# Designing a minibinder against suppressor of cytokine signaling 2

Our target is suppressor of cytokine signaling 2.

Target sequence: MTCHSPESTETIENERTDTESRVVDSDETRIGQAMRDLKNTGWYWGSLTANEAKEILQDASEGTFLVRDSSQRDYLFTISAMTSAGPTNLRIEYKEGKFKLDSVVLIKPKLKQFDSVVHLVEHYVQLSRTTSKGASSGASKSLAPPNGTVQLLLTKPVYTATPSLQHLSRIAINNATRQVQELPLPNRLKNYLTDYSYNV

Starting binder: MRILNKKEAEMFRAILEFVNLQLDFDYHQLGALEEDLASGFSSKGTLGMIRYVREDIRFLESSKRYLEEGIRKYENQ

Backbone model:
Amino acid sequence: MTCHSPESTETIENERTDTESRVVDSDETRIGQAMRDLKNTGWYWGSLTANEAKEILQDASEGTFLVRDSSQRDYLFTISAMTSAGPTNLRIEYKEGKFKLDSVVLIKPKLKQFDSVVHLVEHYVQLSRTTSKGASSGASKSLAPPNGTVQLLLTKPVYTATPSLQHLSRIAINNATRQVQELPLPNRLKNYLTDYSYNV
Amino acid sequence: MRILNKKEAEMFRAILEFVNLQLDFDYHQLGALEEDLASGFSSKGTLGMIRYVREDIRFLESSKRYLEEGIRKYENQ
């Protein structure tokens, strides 16, 4: 029998880079998941530019929004929204596996962090609904926000011209999920067609 | 894959239309991302986004071929 030890150096080479590889793989996995979740919403516009977003939003009602890829270095995604000051871009910061808004002027020392962009958007839409109910009683439109903070209002998304995605997502609520599961499709494709869990 | 019935073939055609729309989105997005990279403008994670979009295209192209084969077998029945 030969004295060759099986592959100690080749195996260790992979383990040597394991920490850096794990960090990169973890971020790429989370970014990929965020993009998949966003594509399923119907209001992720991908490579839409800031100017194109402004054109879509300039005649929209206040609180109308979309999500797109960020045009700024160091950011992956941007919420473009119609505000009382006109169309505005709100960058989403990604750090250590979490997403948070970056462009909001700090009233609080910490902004809430989320594990997905869709959860972040759901939160601020829900917060806007709660604030709008209180604002109706408090005449907030005629007054500056308390303490001079910028108040983010998100009410309704702008859906893309991708009607098949919207159609499949809504049909899955009642019947299409069951019909898709009965089809002779590969499981990965079945999962791709039916994987949507957000209320926006 | 077995021969589809009429309802299954109709579903395959609807799914194929959806897959084609997703491919169009992905090819457009990939083109824009690659243009950003070539011009020297890139954000943190741009390469990760390119890798994801390329992998998604590969999956959707494979799904497209599978759906087309099922429809073809039904139509040649």

Every structure and outcome we discuss comes from computation, and none has been measured.

## 1. Phe25Leu and Phe59Asp

The Phe25Leu, Phe59Asp variant is predicted to bind the target worse, so the starting binder remains our working design.

On the binder's first helix, Phe25 lies against target Lys39, Tyr44, Trp45 and Gly46. On its second, Phe59 covers target Arg188, Leu189 and Tyr192. After mutation the binder sits differently: the leucine has no steady partner, and the aspartate only grazes target Pro186. Lost aromatic packing is a likely cause, though we cannot divide the blame.

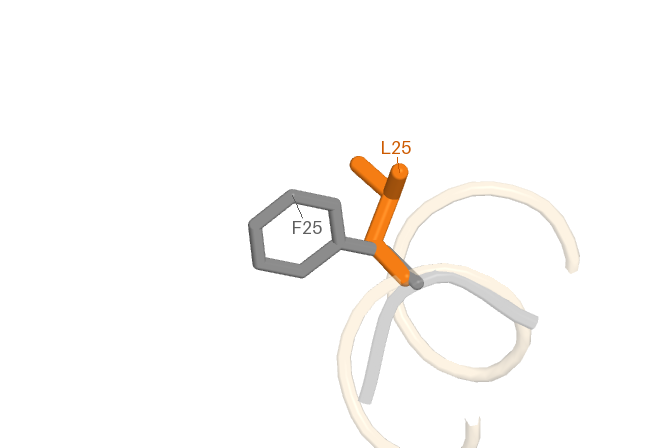
Phe25Leu, with the old binder laid onto the new pose, the old side chain gray and the new one orange; target residues, blue in other close-ups, are too distant to appear. Here and below, any dashes link polar atoms that lie close in one sampled model; the description keeps to bonds found in a majority of the models.

## 2. Gly48Lys and Val53Ile

Carrying Gly48Lys and Val53Ile, the binder is expected to attach less firmly, and we keep neither.

These second-helix positions start with only glancing contacts, Gly48 with target Glu28 and Val53 with target Met35. You might expect lysine to pair with that glutamate, but neither new side chain finds a lasting partner. Meanwhile, binder Gln22 loses its hydrogen bond to target Lys39, and binder Phe25 and Tyr52 part from target Trp45 and Arg36, respectively. The cost may therefore be indirect.

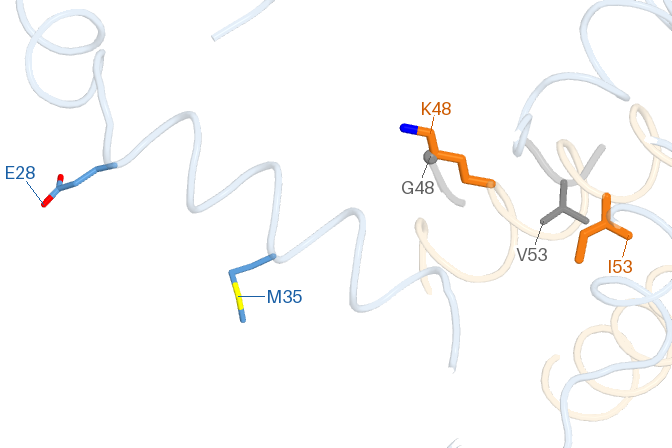
Gly48Lys and Val53Ile, with target Glu28 and Met35.

## 3. Tyr52Asp and Phe59His

Should we make Tyr52Asp and Phe59His, predicted recognition of the target deteriorates. The working design stands.

Binder Tyr52, on the second helix, rests on a target helix at Gly32, Met35 and Arg36. A short, charged aspartate is a poor substitute for that broad ring, and it holds none of those contacts. The binder shifts, and its His59 meets target Pro186 instead of the patch phenylalanine covers. Either change could contribute.

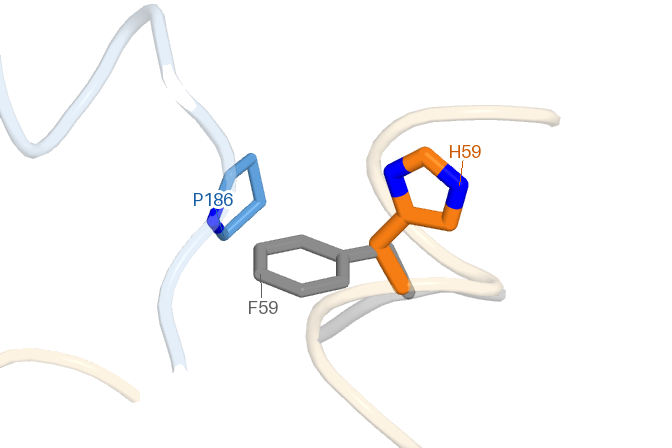
Phe59His beside target Pro186, with the old binder laid onto the new pose.

## 4. Arg2Val and Tyr66Lys

The Arg2Val, Tyr66Lys variant roughly keeps its predicted affinity, and we stay with the working design.

Binder Arg2, in the opening loop, merely brushes target Pro184. Binder Tyr66, on the second helix, does more, hydrogen bonding to that proline's backbone and leaning on target Leu185 and Pro186. Neither replacement keeps a steady contact, and the pose changes. The contacts do not explain why this costs so little.

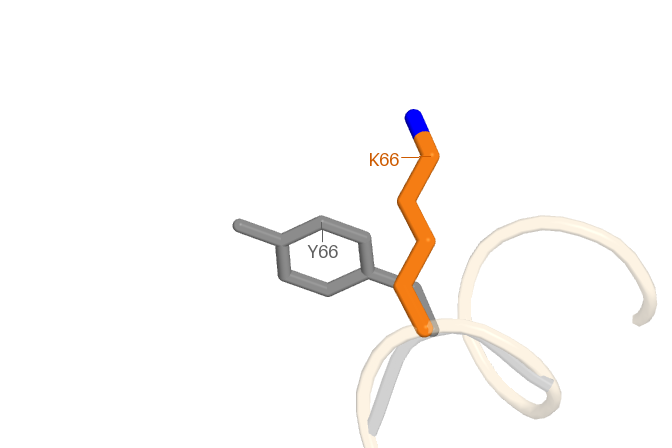
Tyr66Lys, with the old binder laid onto the new pose and no target residue near enough to draw.

## 5. Asp26Arg and Phe59Asp

The Asp26Arg, Phe59Asp variant binds far worse in the prediction, so we set it aside.

In the working design, Asp26 on the first helix forms a salt bridge with target Lys39. Arginine would put like charges together there, while aspartate at binder position 59 would bring a charge to target Leu189 and Tyr192. Both are plausible penalties, but this variant cannot be placed reliably, so its contacts are unknown.

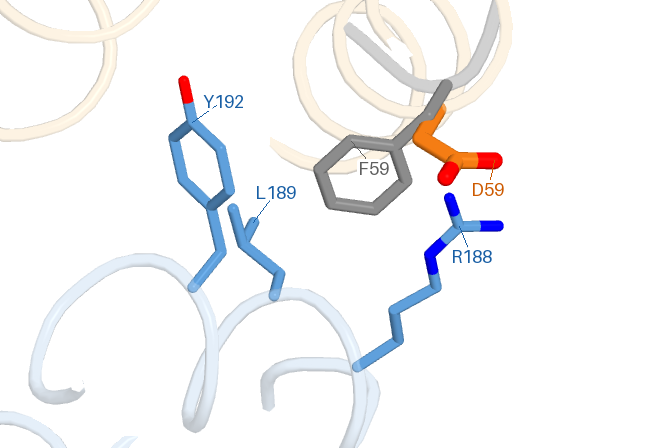
Phe59Asp with target Arg188, Leu189 and Tyr192, the variant laid onto the earlier design's pose.

## 6. Met1Trp and Phe59Glu

Carrying Met1Trp and Phe59Glu, the binder is predicted to attach less firmly. Neither mutation goes forward.

At the binder's tip, Met1 skims target Pro184, and tryptophan finds no stable contact. Binder Glu59, in an altered pose, only just reaches target Pro186. Glutamate is longer than aspartate, but that extra length apparently cannot replace a flat, nonpolar face.

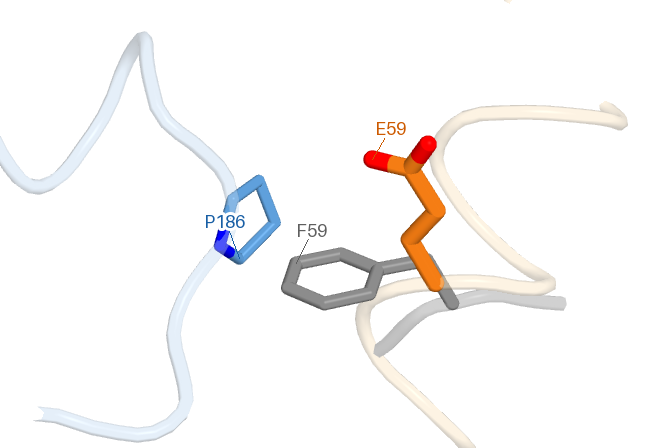
Phe59Glu near target Pro186, with the old binder laid onto the new pose.

## 7. Gly45Arg and Gly48Tyr

Should we make Gly45Arg and Gly48Tyr, predicted recognition improves greatly. This becomes our working design.

Both glycines sit early in the second helix and hardly reach the target. Now binder Arg45 lies along target Ile31, Leu76 and Tyr94 and hydrogen bonds to that tyrosine's backbone. Notice how arginine offers both a hydrocarbon stem and a polar tip. Binder Tyr48 settles against target Asp27 and Glu28 and hydrogen bonds to target Asp25. Elsewhere, binder His28 gains a hydrogen bond to target Ser47.

Filling this space probably drives the gain, and replacing glycines may also steady the helix. We cannot credit either mutation alone.

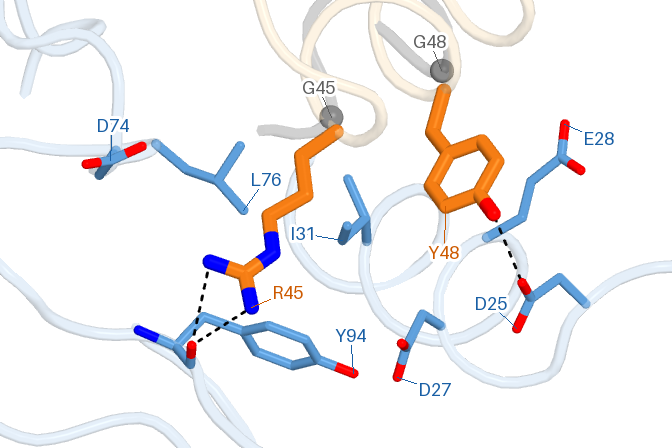
Gly45Arg and Gly48Tyr, with target Asp25, Asp27, Glu28, Ile31, Asp74, Leu76 and Tyr94.

## 8. Ile15Trp and Phe25Asn

The Ile15Trp, Phe25Asn variant loses a great deal of predicted affinity, and we drop it.

Both mutations fall on the first helix, where Ile15 meets target Leu193 and Phe25 covers the target loop around Trp45. No dependable pose emerges, so we can only reason from chemistry: tryptophan may be too bulky for the first site, and asparagine too small and polar for the second.

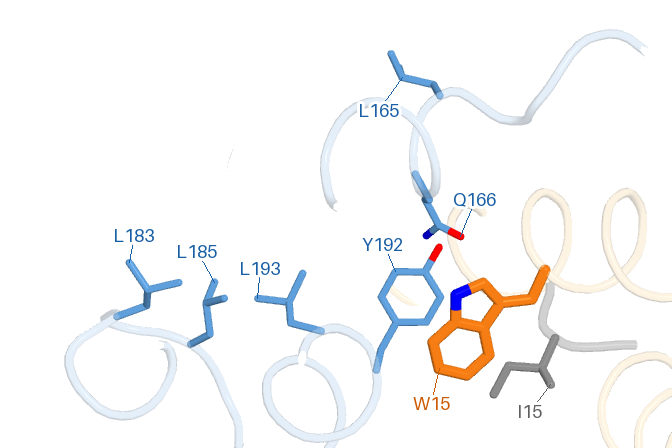
Ile15Trp among target Leu165, Gln166, Leu183, Leu185, Tyr192 and Leu193.

## 9. Glu17Tyr, Ala32Leu and Leu60Glu

The Glu17Tyr, Ala32Leu, Leu60Glu variant is computed to bind far worse. The working design is unchanged.

On the first helix, Tyr17 comes within grazing distance of target Leu165 and Ser169, and Leu32 firms up a faint contact with target Ser47. On the second, Glu60 keeps leucine's packing against target Tyr192, adding a hydrogen bond to it and a salt bridge to target Lys39.

But binder Gln22 loses its own bond to that lysine, while binder Phe25 and Arg45 lose packing against target Gly46 and Tyr94, respectively. Perhaps burying a carboxylate costs more than its new bonds repay.

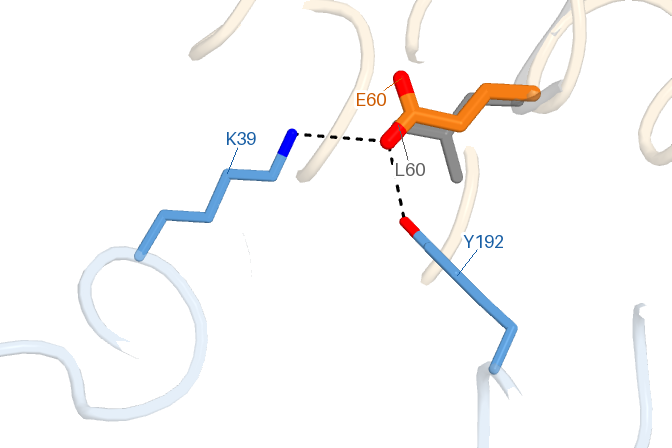
Leu60Glu with target Lys39 and Tyr192.

## 10. Phe18Val, Arg45Met and Tyr48Leu

Carrying Phe18Val, Arg45Met and Tyr48Leu, the binder is expected to hold the target less firmly, so we keep none of them.

Phe18, on the binder's first helix, reaches target Tyr192, Leu193 and Tyr196; the smaller valine meets target Ser164 and Leu165 instead. Binder Met45 and Leu48 preserve their predecessors' packing but give up the hydrogen bonds to target Tyr94 and Asp25. Binder Arg51 gains packing against target Glu28, while binder Gln22 loses its bond to target Lys39. Shorter reach and lost hydrogen bonds may both matter.

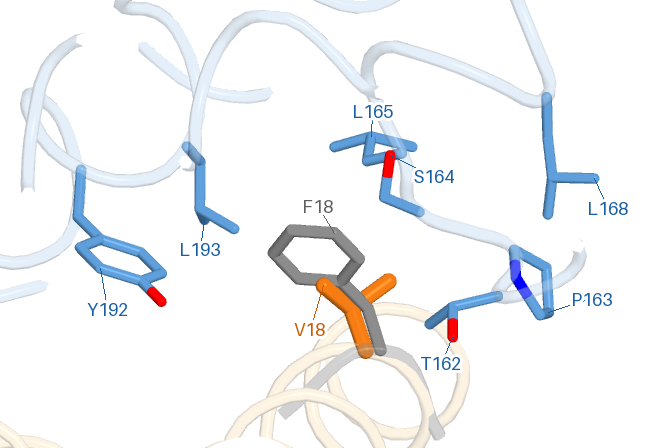
Phe18Val amid target residues including Ser164, Leu165, Tyr192 and Leu193.

## 11. Arg2Phe, Glu8Val and Phe59Gln

Should we make Arg2Phe, Glu8Val and Phe59Gln, modelled recognition deteriorates sharply. We leave these behind.

Binder position 2 loses its faint touch on target Pro184, and position 8, on the first helix, loses target Leu183. The pose changes, leaving binder Gln59 against target Pro186. Glutamine is neutral, which suggests that the recurring trouble at position 59 is the missing ring more than an added charge, although other mutations always accompany it.

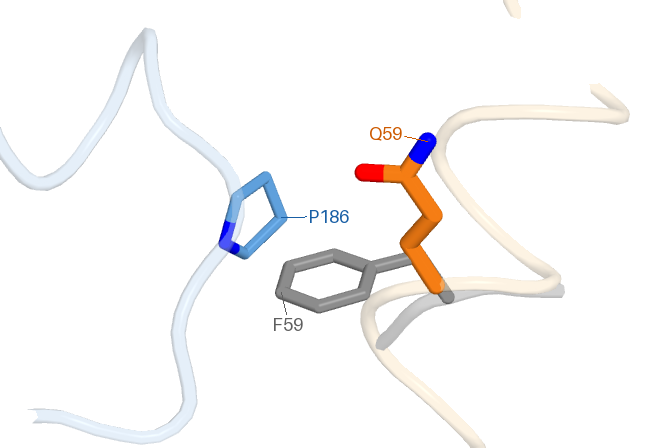
Phe59Gln beside target Pro186, with the old binder laid onto the new pose.

## 12. Ala14Thr and Arg51His

The Ala14Thr, Arg51His variant keeps about the same computed affinity, and the working design stays.

On the first helix, Thr14 lightly touches target Leu168 and Ser169, where alanine has no steady contact. On the second, His51 reduces arginine's salt bridge with target Glu28 to a passing contact. That bridge may be worth little, or the two small changes may cancel.

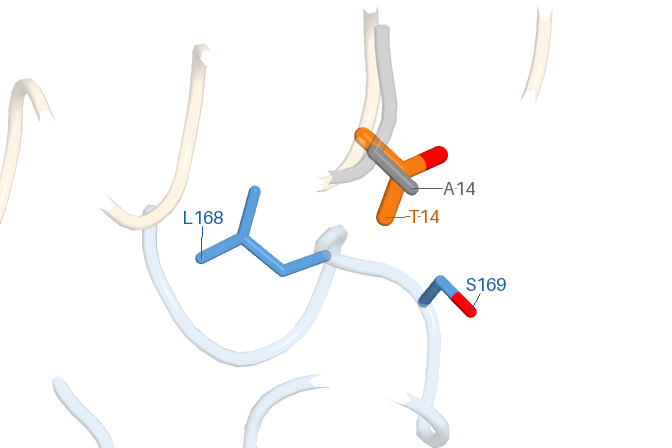
Ala14Thr with target Leu168 and Ser169.

## 13. Asp36Lys, Ser42Gly and Tyr52Phe

The Asp36Lys, Ser42Gly, Tyr52Phe variant is predicted to bind better, and all three mutations enter the working design.

Binder Asp36, late in the first helix, has no steady partner, whereas lysine hydrogen bonds to the target backbone at Ser70, Gln72 and Tyr75. Its positive tip suits a loop's exposed carbonyls. In the binder's connecting loop, Gly42 grazes target Arg73 just as serine does, but the nearby Gly40 backbone now bonds to that arginine. Binder Phe52 retains tyrosine's contacts and adds target Lys39.

Further off, binder Met49 gains target Phe77, and binder Asp56 forms a salt bridge with target Arg36. In exchange, binder Gln22 and Phe25 release target Lys39, and binder His28 loses its bond to target Ser47. The credit belongs to the group.

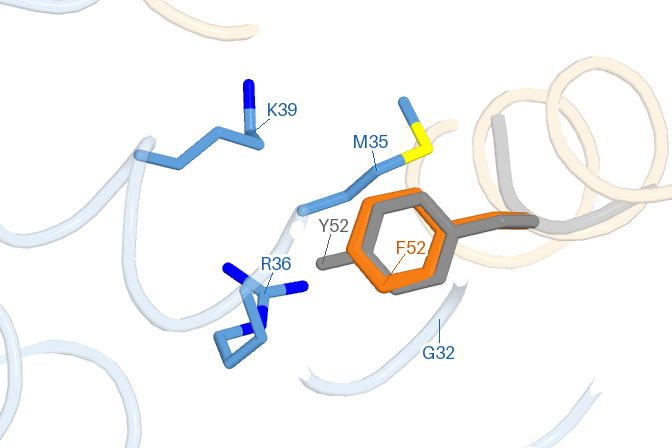
Tyr52Phe with target Gly32, Met35, Arg36 and Lys39.

## 14. Glu10Lys and Phe52Val

Carrying Glu10Lys and Phe52Val, the binder attaches far less firmly in the prediction. We adopt neither.

Binder position 10, on the first helix, loses only a marginal contact with target Ile171. Binder Val52 still meets target Gly32 and Met35 but falls short of Arg36 and Lys39, and the bridge from binder Asp56 to target Arg36 disappears. Binder Phe25 regains target Lys39, evidently without compensating. The lost ring is the likelier cause, especially as valine also tends to sit poorly in helices.

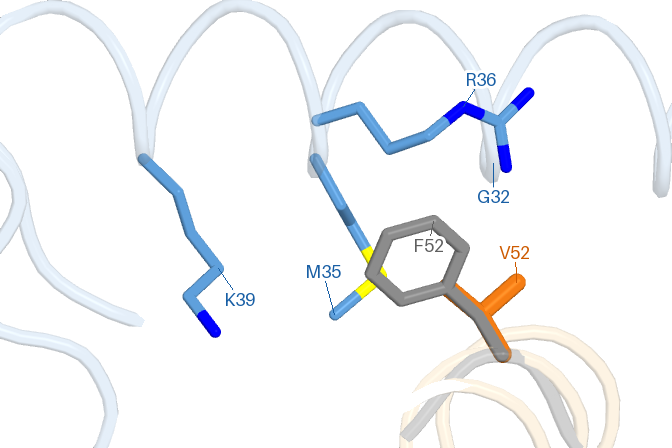
Phe52Val with target Gly32, Met35, Arg36 and Lys39.

## 15. Ala14Glu, Tyr48Phe and Leu67Glu

Should we make Ala14Glu, Tyr48Phe and Leu67Glu, recognition is expected to deteriorate greatly, so the working design holds.

Binder Phe48 keeps target Asp27 and Glu28 and adds Val24, which looks mild. The glutamates are more suspect, since both bring charge toward target leucines. Binder Glu14 loses a light touch on target Leu168. Late in the second helix, Glu67 trades packing against target Leu189 for faint contact with it and Leu185. Binder Phe52 and Asp56 also lose their holds on target Lys39 and Arg36, respectively, though binder Phe12 and Phe25 gain some packing.

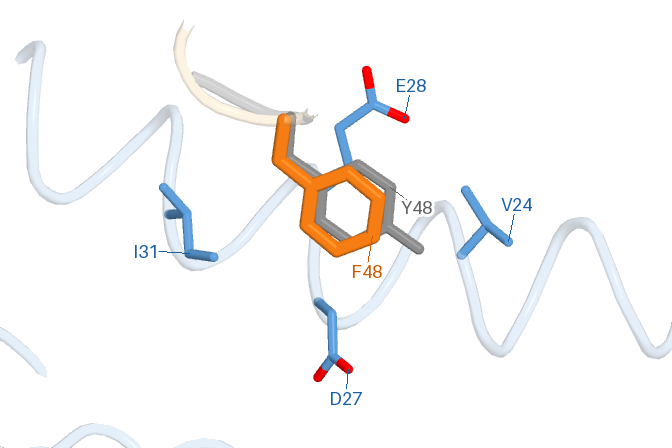
Tyr48Phe with target Val24, Asp27, Glu28 and Ile31.

## 16. Phe18Met and Tyr48His

The Phe18Met, Tyr48His variant loses much of its predicted affinity and is not carried forward.

In the working design, Phe18 spans target Thr162, Leu168, Tyr192, Leu193 and Tyr196. Methionine retains only the leucines. Binder His48 keeps target Asp27 and Glu28 and adds Ile31, so suspicion falls mainly on position 18, where a flexible chain may fill the site less well than a ring.

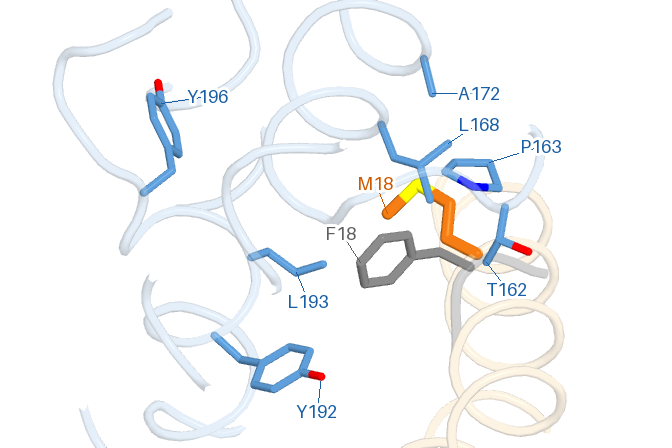
Phe18Met amid target residues including Thr162, Leu168, Tyr192, Leu193 and Tyr196.

## 17. Arg2Lys, Phe18Met and Phe52Leu

The Arg2Lys, Phe18Met, Phe52Leu variant is modelled to bind far worse, and we pass it over.

Binder Lys2 skims target Pro184 as arginine does. This time binder Met18 meets only target Leu165. Binder Leu52 picks up target Ile31 but gives up Arg36 and Lys39, the latter returning to binder Phe25. Both ring replacements are hydrophobic, so we infer that size and shape matter too.

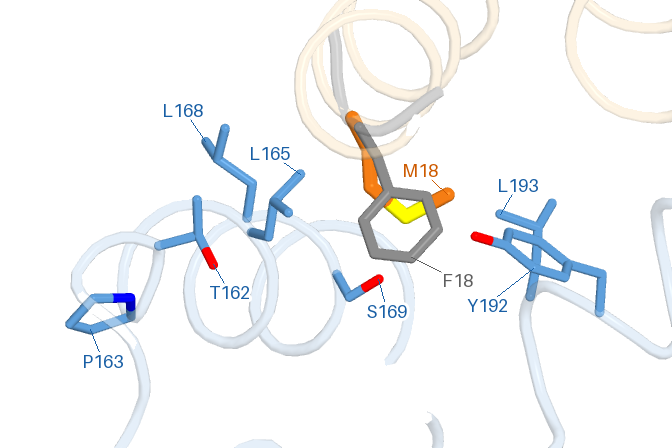
Phe18Met amid target residues including Leu165, Leu168, Tyr192 and Leu193.

## 18. Glu8Asp and Gly42Leu

Carrying Glu8Asp and Gly42Leu, the binder is predicted to attach less firmly. We retain the working design.

Binder Asp8 still rests against target Leu183. In the connecting loop, Leu42 has no steady partner, and the Gly40 backbone loses its hydrogen bond to target Arg73. Binder Phe41 gains packing against that arginine, and binder Phe12 against target Leu183, apparently without making up the difference. Glycine may permit a loop shape that leucine resists.

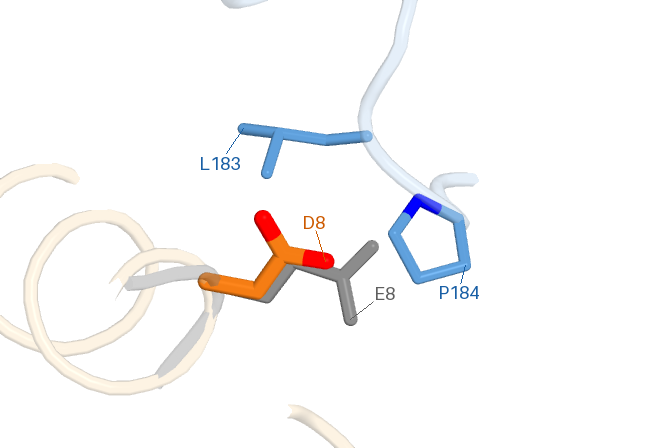
Glu8Asp with target Leu183 and Pro184.

## What this target wants from a binder

Our best design overall is variant 13, predicted to bind far better than the start. It carries Asp36Lys, Ser42Gly, Gly45Arg, Gly48Tyr and Tyr52Phe.

Final sequence: MRILNKKEAEMFRAILEFVNLQLDFDYHQLGALEEKLASGFGSKRTLYMIRFVREDIRFLESSKRYLEEGIRKYENQ

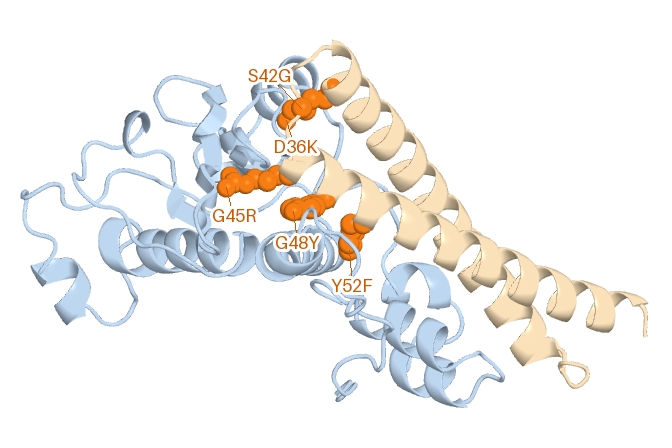
The whole final complex, with the target pale blue, the binder pale orange and the side chains that differ from the start as orange spheres.

Because mutations always come in groups here, the lessons for single positions are inferences. The predictions favor an aromatic core: binder Phe18 and Phe59 around target Tyr192 and its neighboring leucines, binder Phe25 on the loop at target Trp45, and binder Phe52 on the helix at target Met35. Binder Ile15, Leu60 and Leu67 supply nonpolar support.

Around that core, they favor reach and hydrogen bonding: binder Arg45 toward target Tyr94, binder Tyr48 against target Asp27 and Glu28, and binder Lys36 toward the target backbone near Gln72. They also favor a small residue at binder position 42, and are consistent with keeping binder Asp26 and Asp56 opposite target Lys39 and Arg36.

They disfavor shrinking the core rings, crowding binder position 15, reversing the charge at 26, and putting acidic side chains at 52, 59, 60 or 67, even where a new salt bridge forms.